An arginine on a strand of the target, a polymerase nucleotidyl transferase domain-containing protein, lay amid the helices and loops of the site addressed by a 75-residue helical minibinder. Every structure and binding effect described here was computed, not measured.

Target sequence: MKVDLTSLMAELKEGLQTLYGDRLKGLYLFGSYARHEADEESDVDVLVVLDRVDNYSQEIDRTGQMVSVLSLEHGVTISRVFATEQRWLEDQTMFFLNVREEAVPV

Starting binder, the first parent sequence: GEEAKLELLRRAAIHAYRSAMAVLALEAAIGGREPSDDDRDMIEYLYSRAKRIYQFLSLNRSEEEVAELIREAAQ

The two are predicted to dock like this:
């Protein structure tokens, strides 16, 4: 089943804008979908950039229901990673270097 | 339908299992040495991925059913 990525990304952004408002500093697609290498088993990987991440688990909890609904509606698992704006712009670990190289703005 | 929803949950369980196995493999490769910053970020990513997928499963199935999905994924 092919994912309607355009529709999914638009709905995800709208949901995150509702939840976070001005705290939402960016939303990026990365991983196999961003590289055009996705298959039937691939997650949709997104990076959610926020002004602050004081409690990572809280952000997972806050977004869980909305992301679950979208996952079921589109038939795909969604993997969300949270980062502060500073970490997204400046972190020099392999994970963030790789994500920045392939990320597509939503 | 309901069959498509169950198939998505089974696929999610496989991803959760694979993420958990990847954490164990990385921890074994680190062994007793001090983890690097790259090691820490990768562990954080994989563990968080497993947690997010477990949350997805738990929002849609009972704890017992989630455990069964994970056991099935391990086979």
């Amino acid at each position: 089943m092919k994912v309607d990525l355009t529709s999914l990304m638009a709905e995800l952004k709208e949901g995150l804008q509702t939840l976070y408002g001005d705290r939402l500093k960016g939303l990026y697609l990365f991983g196999s979908y961003a590289r055009h290498e996705a298959d039937e088993e691939s997650d949709v990987d997104v990076l959610v950039v926020l002004d602050r991440v004081d409690n990572y688990s809280q952000e997972i909890d806050r977004t869980g229901q909305m992301v679950s609904v979208l996952s079921l509606e589109h038939g795909v698992t969604i993997s969300r990673v949270f980062a502060t704006e500073q970490r997204w712009l400046e972190d020099q670990t392999m994970f963030f270097l790789n994500v920045r190289e392939e990320a597509v703005p939503v | 339908g309901e069959e498509a929803k169950l198939e998505l949950l089974r696929r999610a369980a496989i991803h959760a299992y694979r993420s958990a196995m990847a954490v164990l493999a990385l921890e074994a490769a680190i062994g007793g040495r001090e983890p690097s910053d790259d090691d820490r970020d990768m562990i954080e990513y994989l563990y968080s991925r497993a947690k997010r997928i477990y949350q997805f499963l738990s929002l849609n199935r009972s704890e017992e059913e989630v455990a069964e999905l994970i056991r099935e994924a391990a086979q």

The first design combined R11E and Y45S. Binder Arg11 had touched target Glu41 and hydrogen-bonded to the Gly75 backbone, while binder Tyr45 lay against target Val81 and Phe95. The bottom line was poorer predicted binding. No reliable pose emerged, so either charge reversal or loss of the aromatic ring could have been responsible.

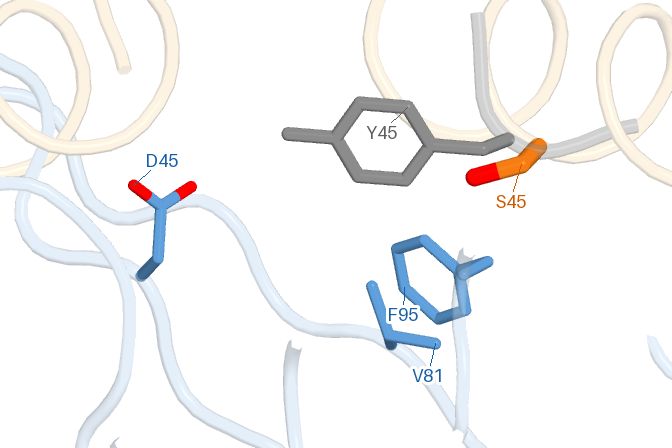
Y45S overlaid on the parent's pose near target Asp45, Val81 and Phe95, with the old side chain gray, the new one orange and target residues blue. The close-ups each come from a single predicted structure, whose polar contacts are dashed; the text counts only contacts that most of the models share.

S48Y enlarged a serine on the binder's second helix that rested against target Tyr56. In terms of predicted binding, this was a step backward from the parent sequence. The pose was uncertain, but a bulky ring may have fitted poorly here.

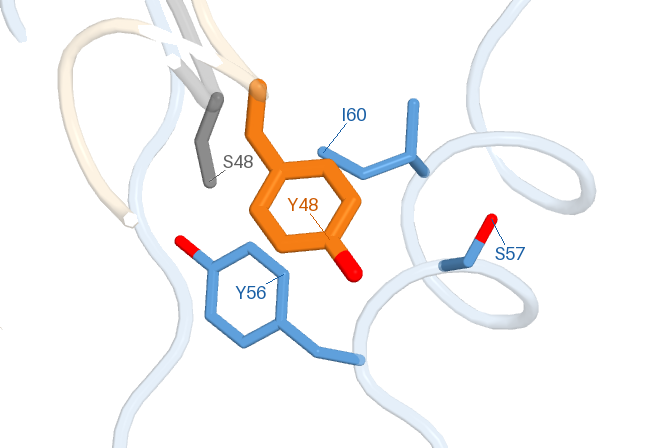
S48Y beside target Tyr56, Ser57 and Ile60.

A12V and E44D changed a binder alanine that grazed target Thr77 and a glutamate salt-bridged to target Arg87. The variant was modelled as a compromised binder. It could not be placed reliably, leaving the cause unresolved.

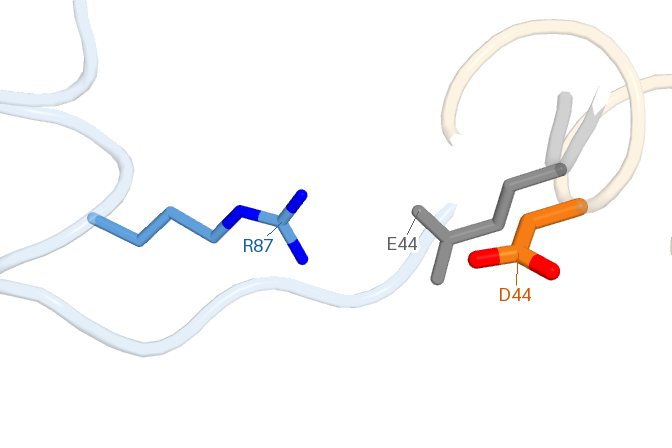
E44D beside target Arg87.

R52E reversed a charge on the second helix, where binder Arg52 had contacted target Ile60 and Arg80 and hydrogen-bonded to Ser79 and the Arg80 backbone. Predicted binding went up sharply. Glu52 kept the packing and the backbone bond, and binder Lys51 gained a salt bridge to target Asp61. Relief of repulsion between the two arginines was the likely reason. This design became the parent sequence.

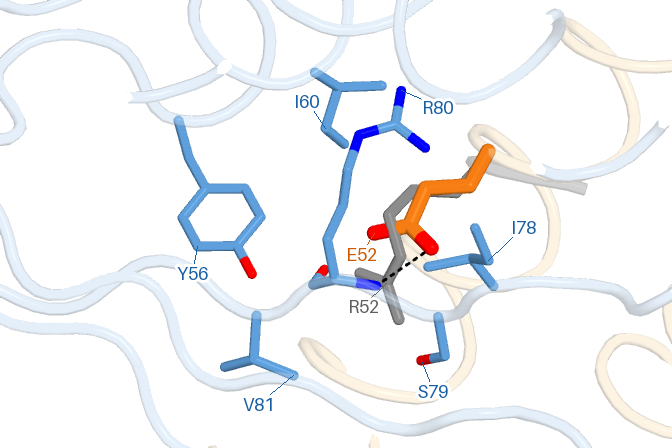
R52E among target Tyr56, Ile60, Ser79 and Arg80.

E44D and E52D shortened the binder glutamates facing target Arg87 and Arg80, respectively. With both applied, binding was expected to fall steeply. No dependable pose was found, but since the charges were preserved, shorter reach or aspartate's poorer fit in helices may have mattered.

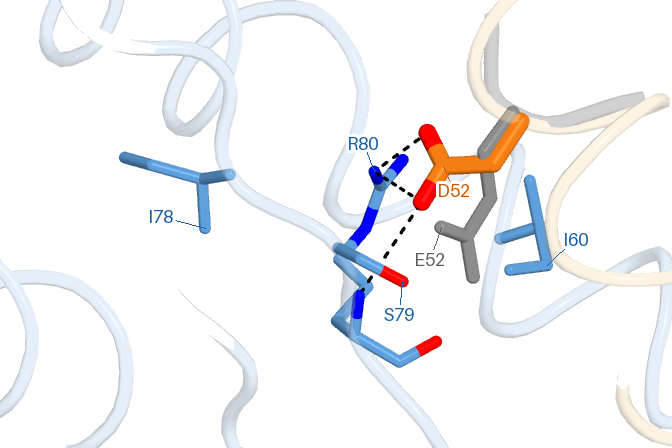
E52D near target Ile60, Ile78, Ser79 and Arg80.

R11K came with D37N. Binder Arg11 had bonded to the backbones of target Glu40 and Gly75, while binder Asp37 only brushed target Thr93. The variant's modelled hold on the target was unchanged. Lys11 lost the Gly75 bond but added a salt bridge to Glu40, perhaps an even trade, and Asn37 stayed peripheral. Neither mutation was kept.

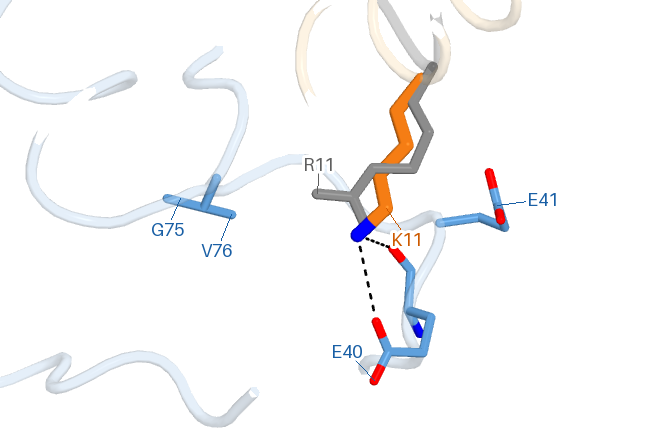
R11K near target Glu40, Glu41, Gly75 and Val76.

R49P and L59I replaced a binder arginine paired with target Asp43 and a leucine skimming target Gly64, Gln65 and Ser68. The result was far poorer predicted binding, with no trustworthy pose. Proline was the likelier culprit, since it removes the charge and disrupts helices, though it was not tested alone.

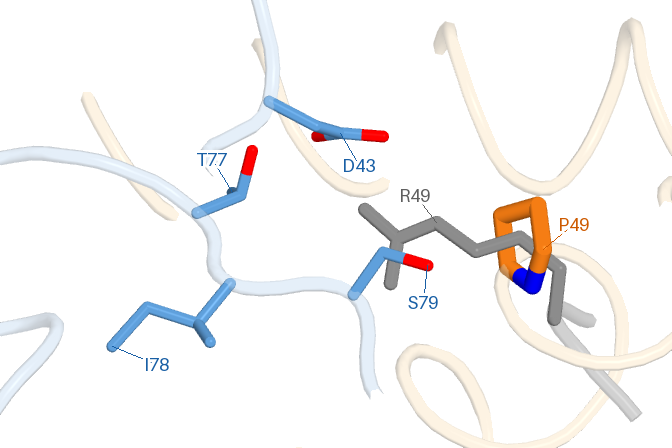
R49P overlaid on the parent's pose near target Asp43, Thr77, Ile78 and Ser79.

H15N and E44R altered binder His15, which bonded to the target's Glu41 backbone, and binder Glu44, the partner of target Arg87. In computed binding, this was neither a gain nor a loss, and the parent sequence stayed. Asn15 made only glancing contact, while Arg44 leaned on target Tyr56 despite the like charge of Arg87 nearby. The original salt bridge thus appeared replaceable.

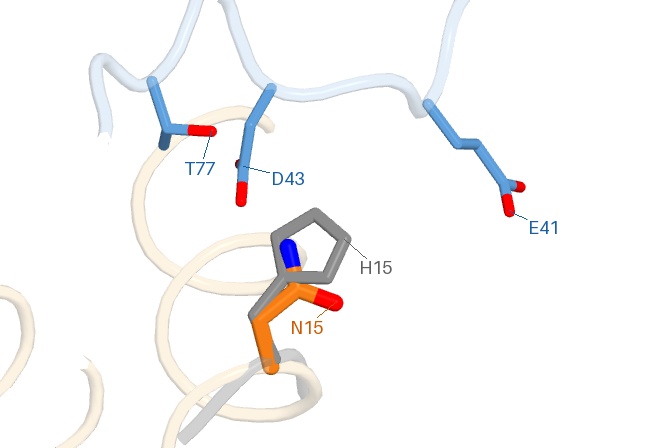
H15N near target Glu41, Asp43 and Thr77.

S48Y was then made in the parent sequence carrying Glu52, where binder Ser48 still touched target Tyr56. The variant behaved as a weaker binder in the predictions. Tyr48 reached target Tyr56, Ser57 and Ile60, but contacts shifted elsewhere, and binder Tyr45 lost target Phe95. The larger side chain may have gained local packing at the expense of overall fit.

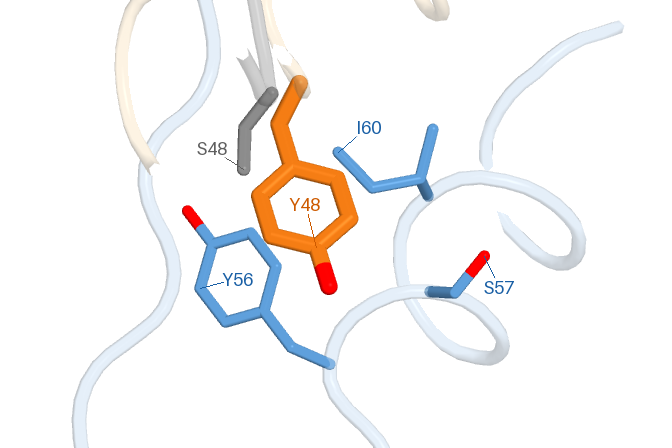
S48Y with target Tyr56, Ser57 and Ile60.

K51E and E52K swapped neighboring charges. Binder Lys51 had contacted target Ser57, Ile60 and Asp61, and binder Glu52 lay against target Ile60 and Arg80. Predicted binding went down. Glu51 lost the salt bridge to Asp61, and Lys52, although bonded to target Tyr56, returned a positive charge to the vicinity of Arg80. Either mismatch could have contributed.

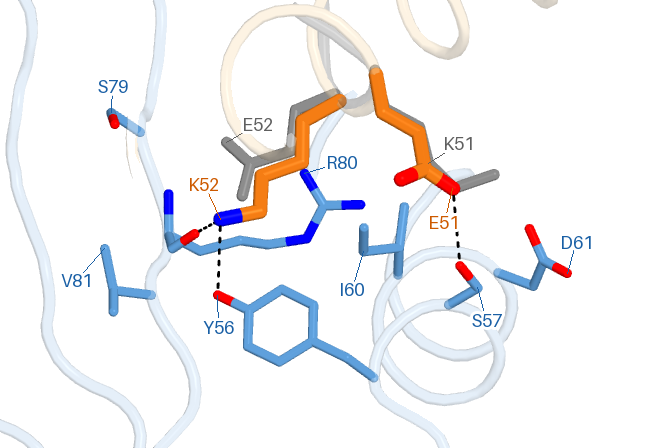
K51E and E52K among target Tyr56, Ser57, Ile60, Asp61 and Arg80.

I14R was paired with D41T. Binder Ile14 had no lasting contact, while binder Asp41 engaged target Arg87 and Thr93 but sat near the like-charged Asp91. With these mutations applied, binding was expected to rise. Arg14 formed a salt bridge with target Glu41, and Thr41 nestled against target Thr93, Phe95 and Phe96. The new charge pair, a neutral side chain beside aromatic rings, or both may have helped. The pair joined the parent sequence.

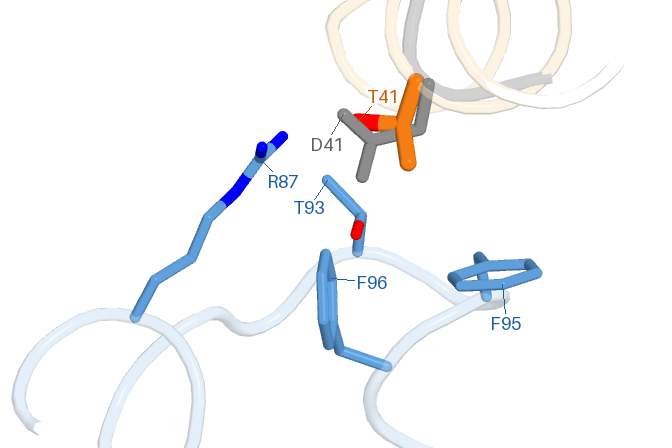
D41T near target Arg87, Thr93, Phe95 and Phe96.

E52Q and I53F changed binder Glu52, still against target Ile60 and Arg80, and binder Ile53, which lacked a consistent partner. The variant's predicted hold was stronger. Gln52 kept its contacts and added a hydrogen bond to Arg80, while Phe53 spread across target Asp43, Thr77, Ile78 and Ser79. Their contributions could not be separated, but position 52 apparently did not require a negative charge. Both were carried forward.

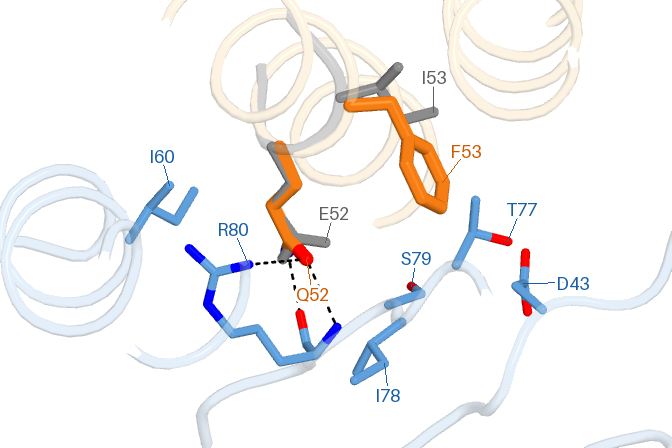
E52Q and I53F with target Asp43, Ile60 and Thr77 through Arg80.

H15Q and K51V replaced a binder histidine touching target Glu41 and Thr77 and a lysine bonded to target Ser57. On balance, predicted binding was unaffected, and neither was retained. Gln15 preserved the bond to the Glu41 backbone, and Val51 met target Ile60, possibly offsetting the lost contacts.

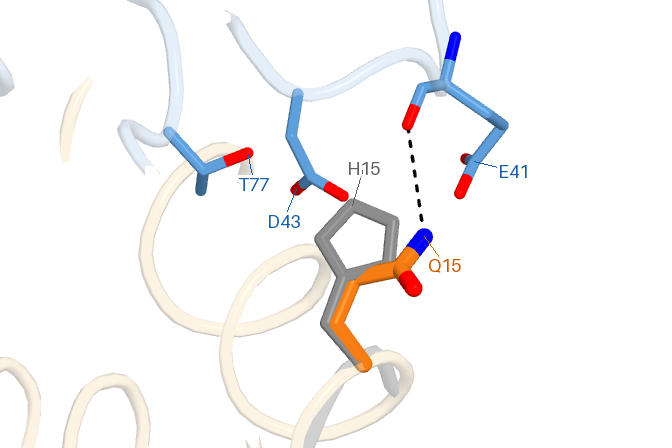
H15Q near target Glu41, Asp43 and Thr77.

M42A and E44W changed binder Met42, which grazed target Phe95, and binder Glu44, still paired with target Arg87. In modelled binding, the design was level with the parent sequence and did not replace it. Ala42 made no persistent contact, whereas Trp44 touched target Tyr56, Val81, Arg87, Phe95 and Phe96. That broad packing may merely have repaid what was removed.

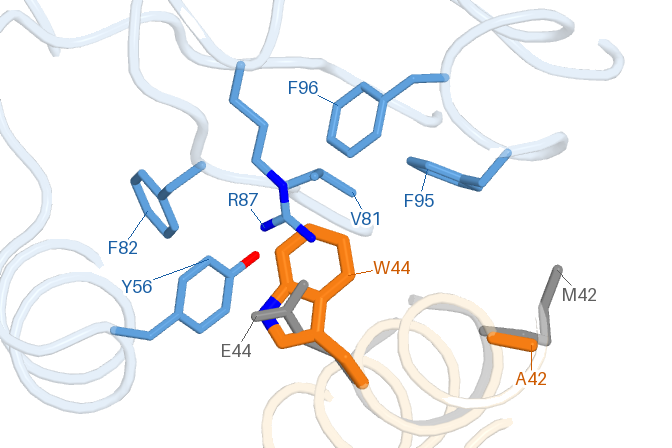
M42A and E44W near target Tyr56, Val81, Arg87, Phe95 and Phe96.

L8V trimmed a leucine on the binder's first helix that lay against target Leu72, Gly75, Val76 and Thr77. The variant was predicted to be an equivalent binder and was set aside. Val8 kept only Leu72 and Gly75, but binder Arg11 regained its bond to the Gly75 backbone, perhaps compensating.

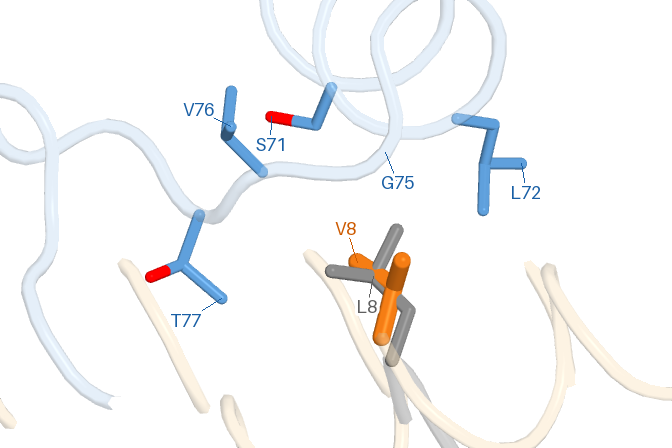
L8V near target Leu72, Gly75, Val76 and Thr77.

L8I reshaped the same leucine on the same patch. Computed binding stayed put, as did the parent sequence. Ile8 touched target Gly75 and Val76, suggesting that this spot accepted several aliphatic shapes.

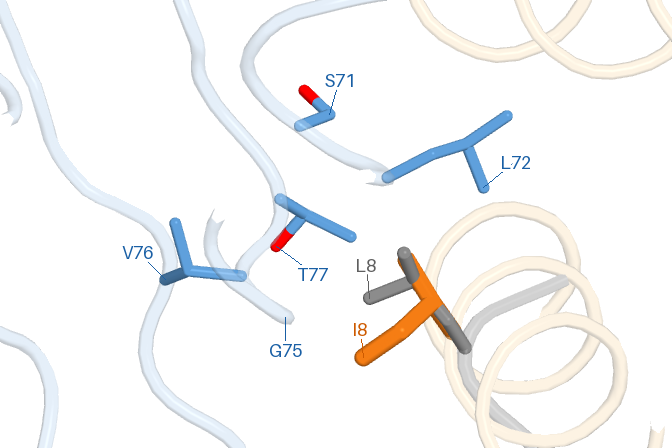
L8I near target Leu72, Gly75, Val76 and Thr77.

K5M and Q55T altered binder Lys5, resting on target Leu72, and binder Gln55, bonded to target Arg80 and the Ile60 backbone. With both applied, binding was expected to stay flat, and neither was kept. Met5 still met Leu72, while Thr55 lost steady contact. Gains elsewhere, including a salt bridge from binder Lys51 to target Asp61, may have covered the loss.

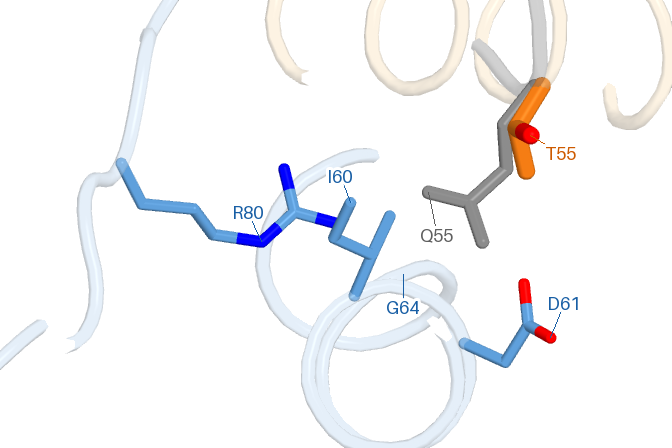
Q55T near target Ile60, Asp61, Gly64 and Arg80.

L59Q put a polar group where binder Leu59 had lightly touched target Gly64, Gln65 and Ser68. The predicted hold was unchanged, and the leucine stayed. Gln59 hydrogen-bonded to Ser68, but a bond at the rim probably offered little over one to water.

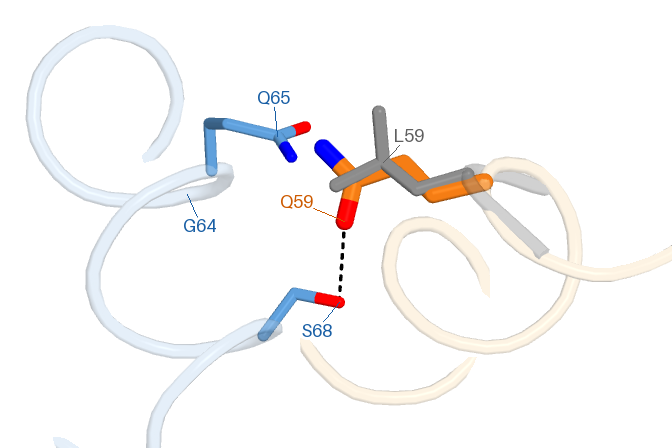
L59Q beside target Gly64, Gln65 and Ser68.

Y45R and K51R replaced the binder tyrosine on target Val81 and Phe95 and the lysine bonded to target Ser57. The bottom line was no appreciable change in predicted binding, so neither was adopted. Binder Arg45 kept the packing, paired with target Asp45 and bonded to Ser79, while binder Arg51 paired with target Asp61. The cost of stripping water from these charges may have cancelled their benefit.

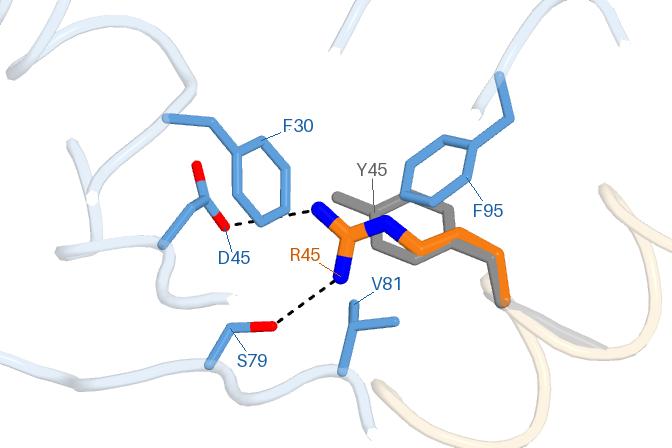
Y45R among target Phe30, Asp45, Ser79, Val81 and Phe95.

The best design overall carried I14R, D41T, R52Q and I53F, and ranked far above the start in predicted binding.

Final sequence: GEEAKLELLRRAARHAYRSAMAVLALEAAIGGREPSDDDRTMIEYLYSRAKQFYQFLSLNRSEEEVAELIREAAQ

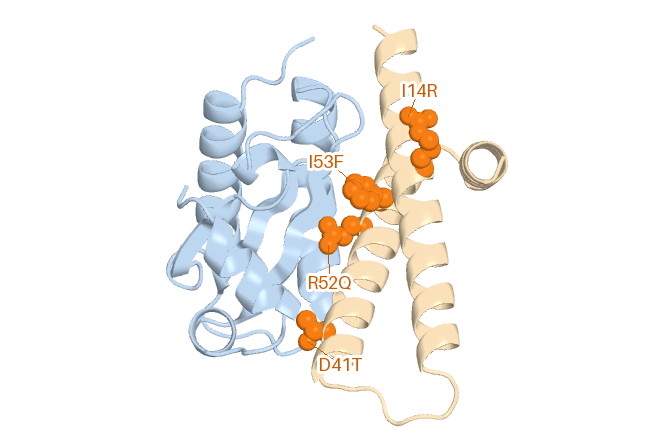
The final complex, with the target pale blue, the binder pale orange and side chains that differ from the start as orange spheres.

The predictions favored glutamine or glutamate at binder position 52, against target Arg80. Alongside the glutamine, they favored phenylalanine at 53, covering the adjoining strand. Arginine at 14, facing target Glu41, and threonine at 41, beside target Phe95 and Phe96, were also favored as a pair. The best design retained binder Arg49 against target Asp43 and Asp45, a basic residue at 11, an aliphatic one at 8, and a side chain at 45 large enough to reach target Val81 and Phe95.

Binder positions 5, 15, 42, 55 and 59 tolerated the mutations tried without predicted gain. The predictions argued against a positive charge at 52 and tyrosine at 48. Less certainly, because these came in paired mutations, they also disfavored proline at 49, aspartate at 44 or 52, glutamate at 11 or 51, and serine at 45.